Engineer: The binder covers two helices and a neighboring strand on the surface of a type II toxin-antitoxin RelE/ParE family toxin from Algoriphagus sp.

The target is: MEGSFPVVWTEFAENQLDDIFEYFLAVSGFDPAQKLVQKLIIATKVLELQPEVGQIEQALLNRKEQVRYLVEGNFKILYFLRDGMVIISDVFDTRQSPKRLKRSL

The starting 83-residue minibinder is: DKLIPPKQVMVRQIVKMAKAAARLAGDDDDLDEIEDQLDALEDESPKDFVKKYYEAPPKTKAFVEKVFGKDSKEESFKLLLAL

Analyst: Every structure and outcome here is a computed prediction, with no binding measurements behind it. Each variant is built on and compared with the template, the best design so far.

Engineer: Binder R12, in the first helix, forms a salt bridge with target E14. What does R12K do?

Analyst: It is predicted to bind worse. Lysine keeps the bridge and lies against E14, so the contacts leave the loss unexplained.

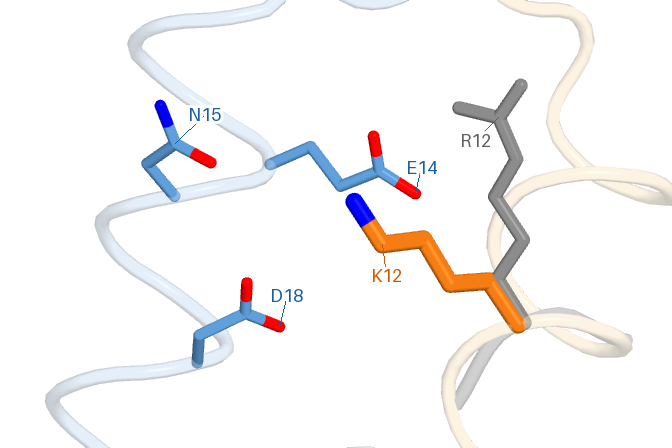
R12K near target E14 and D18, with the old side chain gray, the new one orange and target residues blue. The close-ups each come from a single predicted structure, whose polar contacts are dashed; the description keeps to bonds found in a majority of the models.

Engineer: Next door, binder Q13 touches target L17, V37 and I41 and hydrogen-bonds to D18. What about Q13W?

Analyst: Predicted binding is greatly reduced, and no reliable bound arrangement emerges. Tryptophan is probably too bulky here and a poor replacement for the amide.

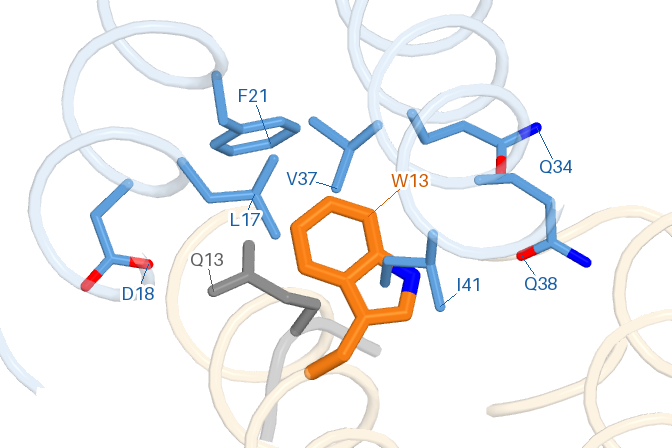
Q13W among target L17, D18, V37 and I41.

Engineer: And L79N, where the binder's last helix meets target I42?

Analyst: Predicted binding is improved, making this the template. Asparagine still touches I42 and adds a hydrogen bond to target Q38, which may explain the gain.

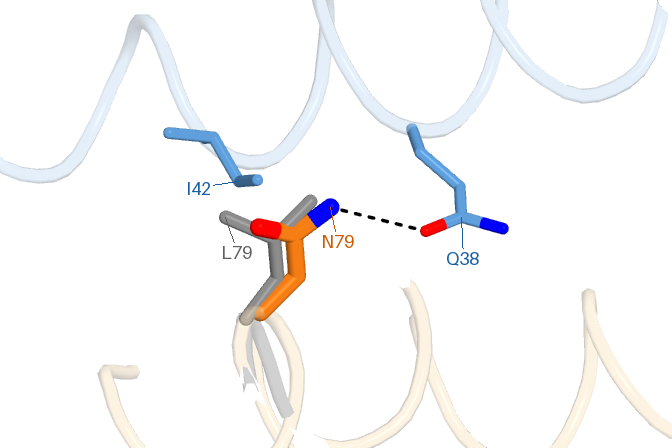
L79N beside target Q38 and I42.

Engineer: Binder A82 has a backbone hydrogen bond to target K45. Does A82Q matter?

Analyst: Predicted binding is essentially unchanged, so alanine stays. Glutamine makes the same bond, which needs no particular side chain.

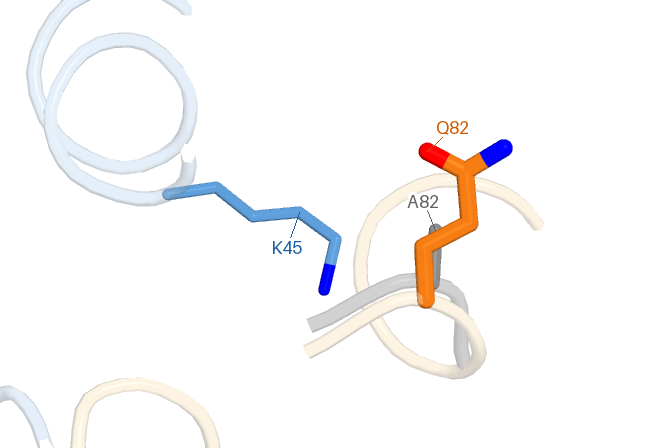
A82Q beside target K45.

Engineer: How about V9Y+R12Q+V67I? Binder V9 touches target W9 and I41, R12 pairs with target E14, and V67 meets target F30.

Analyst: That is predicted to bind far worse. Tyrosine also reaches target E14 and L17, and isoleucine keeps F30, but the salt bridge disappears. Lost charge or crowding could be responsible; the substitutions aren't separated.

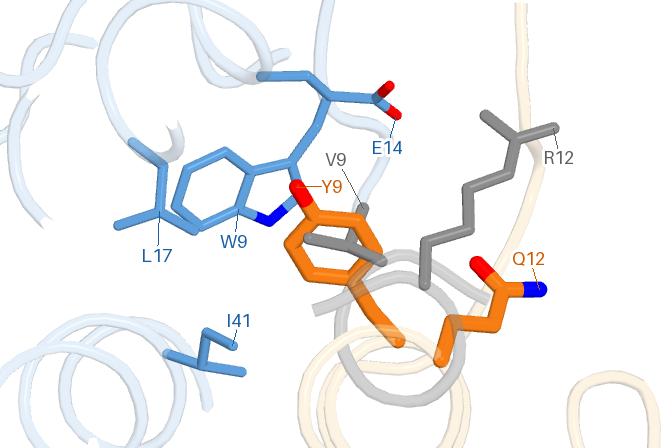
V9Y+R12Q near target W9, E14, L17 and I41.

Engineer: The binder's terminal L83 rests on target I41 and I42. What happens with L83Y?

Analyst: Predicted binding is about the same, and the template stands. Tyrosine trades those contacts for hydrogen bonds to target T44 and K45, while binder M10 loses contacts. The changes may cancel.

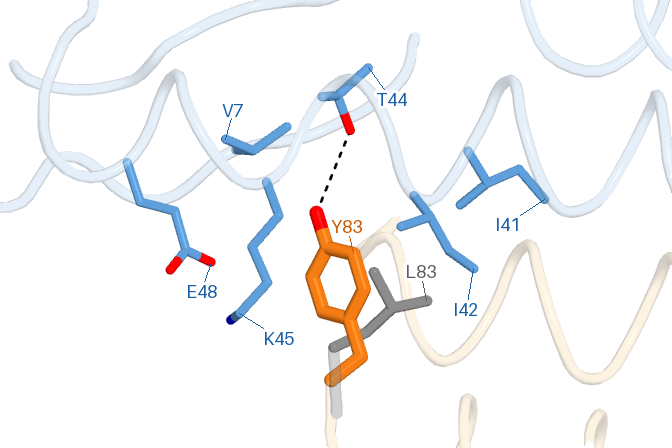
L83Y near target I41, I42, T44 and K45.

Engineer: Back at binder A82, with its backbone bond to target K45, what about A82M?

Analyst: Predicted binding barely moves, so it isn't kept. Methionine adds contact with target I42 and K45, apparently worth little at this edge.

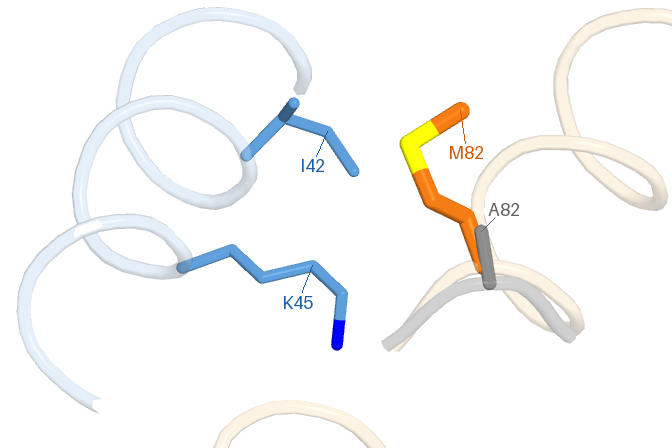
A82M beside target I42 and K45.

Engineer: Binder M17, in the first helix, lies against target F21, F30 and Q34. How does M17D fare?

Analyst: Predicted binding is reduced. Aspartate hydrogen-bonds to target Q38 but loses F21, and binder Q13 loses its bond to target D18. A charge probably suits this aromatic patch poorly.

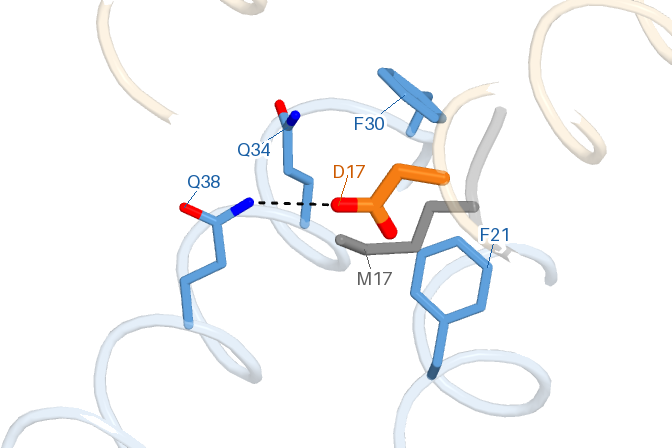
M17D among target F21, F30, Q34 and Q38.

Engineer: At that helix's start, binder P6 touches target V7. And P6I?

Analyst: It is predicted to bind better and becomes the template. Isoleucine makes a backbone hydrogen bond with V7 and also reaches target I41 and K45. Proline lacks a backbone NH, so supplying one plausibly extends the strand pairing.

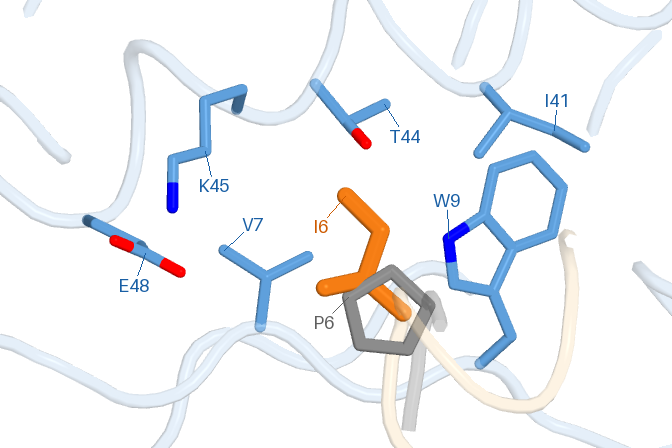
P6I near target V7, I41 and K45.

Engineer: Consider M17F+D36A+F68W. Binder M17 touches target F21, F30, Q34 and V37. Binder D36 has no lasting contact, and loop residue F68 meets target F30 and Q34.

Analyst: Predicted binding is improved, and all three enter the template. Phenylalanine adds target Q38, tryptophan keeps the same partners, and alanine stays off the interface. Binder S72 and S76 gain hydrogen bonds to target Q34. The fit may be snugger, but no single substitution can take credit.

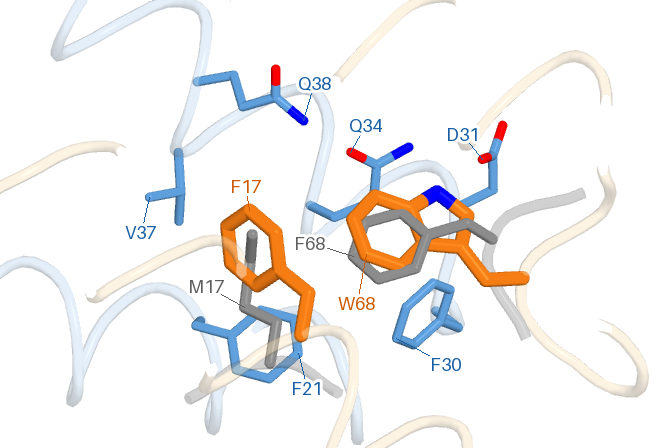
M17F+F68W around target F21, F30, Q34 and Q38.

Engineer: Binder K2 lies against target E11, their backbones hydrogen-bonded. What does K2R do?

Analyst: Predicted binding is sharply reduced. Arginine adds a salt bridge to E11, yet binder M10 loses target Q38 and I42, and binder Q13 loses target L17. The helix may shift, though the local contacts don't explain why.

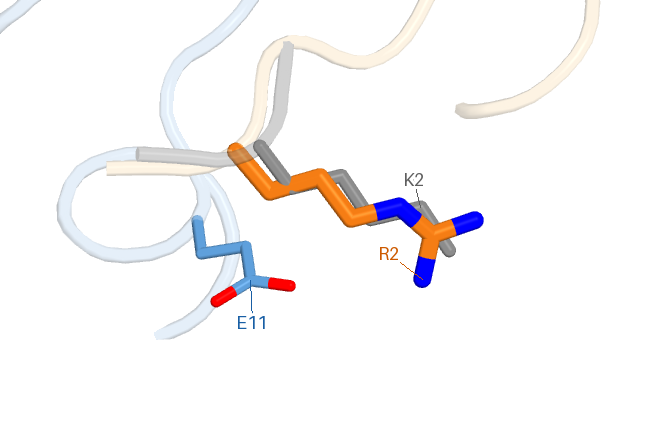
K2R beside target E11.

Engineer: Binder F17 touches target F21, F30, Q34, V37 and Q38. What if F17M restores methionine?

Analyst: Predicted binding is roughly unchanged, and the template keeps phenylalanine. Methionine holds every partner except V37, suggesting the earlier triple's gain doesn't require this ring.

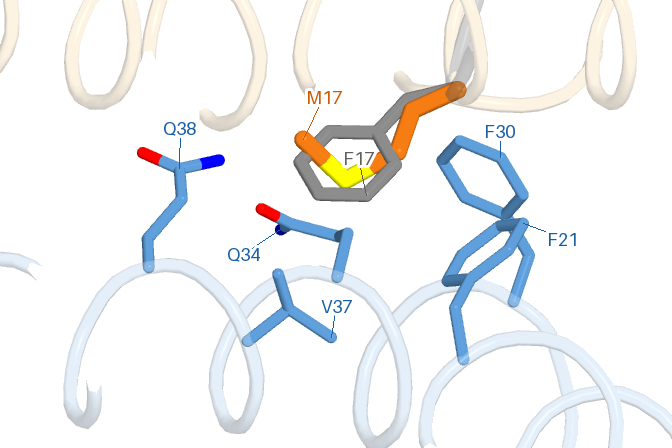
F17M among target F21, F30, Q34, V37 and Q38.

Engineer: And Q13L+A20L+W68S? Binder Q13 bonds to target D18, A20 touches target F21, and W68 covers target F30 and Q34.

Analyst: This variant is predicted to bind much worse. Binder L13 loses target D18 and L17, and S68 has no stable partner, although L20 gains target F30. Either loss could matter.

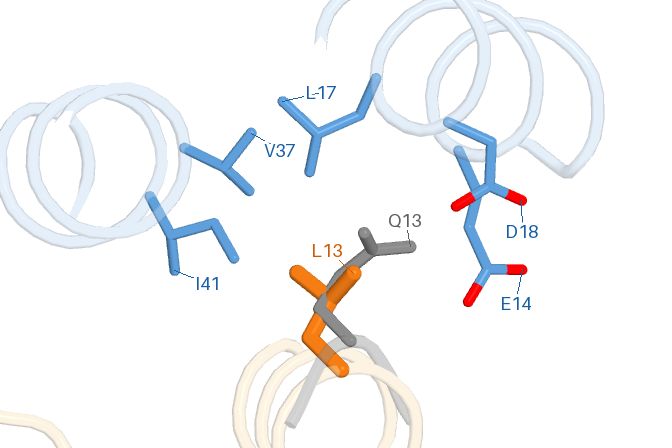
Q13L near target L17, D18, V37 and I41.

Engineer: What about K16F+V67W+W68L? Binder K16 touches target D18, V67 meets target F30, and W68 meets both F30 and target Q34.

Analyst: Predicted binding is greatly reduced. Phenylalanine adds target F21, but the new tryptophan only grazes F30 and leucine loses Q34. Poorer packing or removing a positive charge beside D18 might contribute.

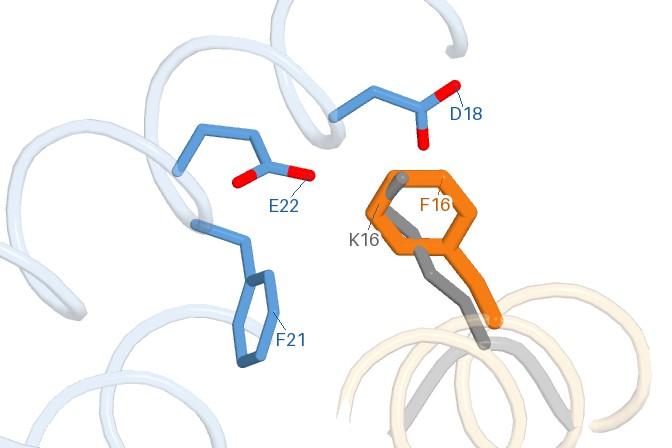
K16F near target D18, F21 and E22.

Engineer: How does Q13M fare, given glutamine's contacts with target L17, D18, V37 and I41?

Analyst: It is predicted to bind worse. Methionine keeps only V37 and I41. It cannot replace the hydrogen bond to D18, a likely cost.

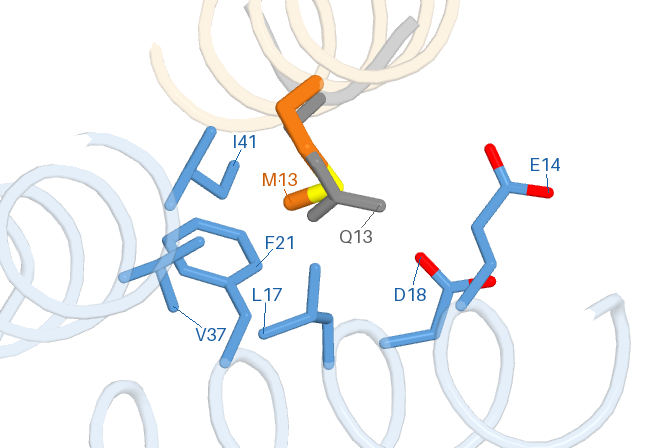
Q13M among target L17, D18, V37 and I41.

Engineer: And Q13L alone, starting from those same contacts?

Analyst: Predicted binding is reduced by a large margin. Leucine also loses target D18 and L17, so it could account for much of its triple's decline. Its branched shape may fit less easily than flexible methionine.

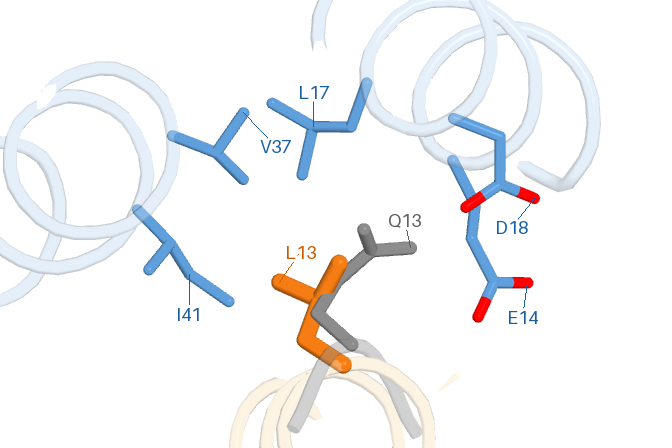
Q13L beside target L17, D18, V37 and I41.

Engineer: What does I4T+A20K+V67I do? Binder I4 pairs backbones with target W9 and touches E11, A20 meets target F21, and V67 meets target F30.

Analyst: Predicted binding is about level, so the template stays. Threonine keeps the pairing and hydrogen-bonds to target E14. Lysine adds target L25, F30 and a salt bridge to E22, while isoleucine keeps F30. The cost of stripping water from polar groups may offset these additions.

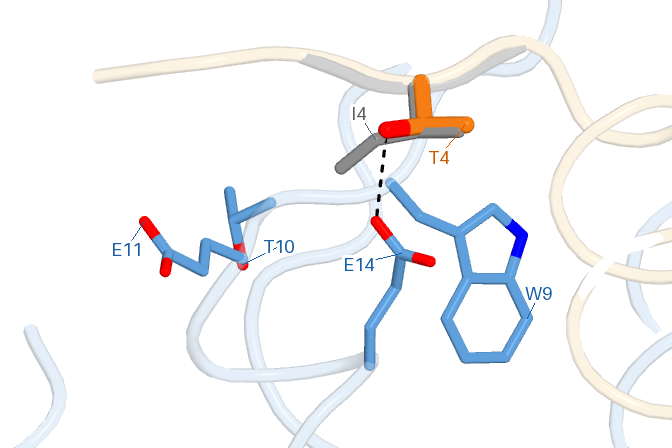
I4T near target W9, E11 and E14.

Engineer: Which design is best overall?

Analyst: The one carrying P6I+M17F+D36A+F68W+L79N, predicted to bind far better than the start, with a confidently modelled interface.

Its sequence is: DKLIPIKQVMVRQIVKFAKAAARLAGDDDDLDEIEAQLDALEDESPKDFVKKYYEAPPKTKAFVEKVWGKDSKEESFKNLLAL

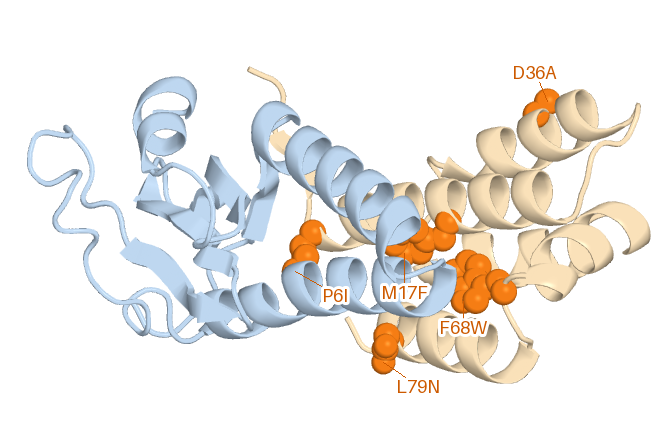
The final complex, with the target pale blue, the binder pale orange and side chains that differ from the start as orange spheres.

Engineer: So what does this target want from a binder?

Analyst: The predictions favor backbone pairing from binder positions 2, 4 and 6 to target E11, W9 and V7, with a hydrophobic residue offering a backbone NH at 6. Along the binder's first helix, V9 and M10 cover target I41, and arginine is preferred to lysine at 12. Glutamine at 13 is the clearest preference, probably because it combines packing with a hydrogen bond to target D18.

The target's F21 and F30 patch suits phenylalanine or methionine at binder 17, and possibly an aromatic at 68, though that position never changes alone. Asparagine is favored over leucine at 79, although its bond to target Q38 is absent from the final model.

The predictions argue against nonpolar or bulky replacements at binder 13, aspartate at 17 and arginine at 2. New contacts at 82 and 83 bring no clear predicted gain.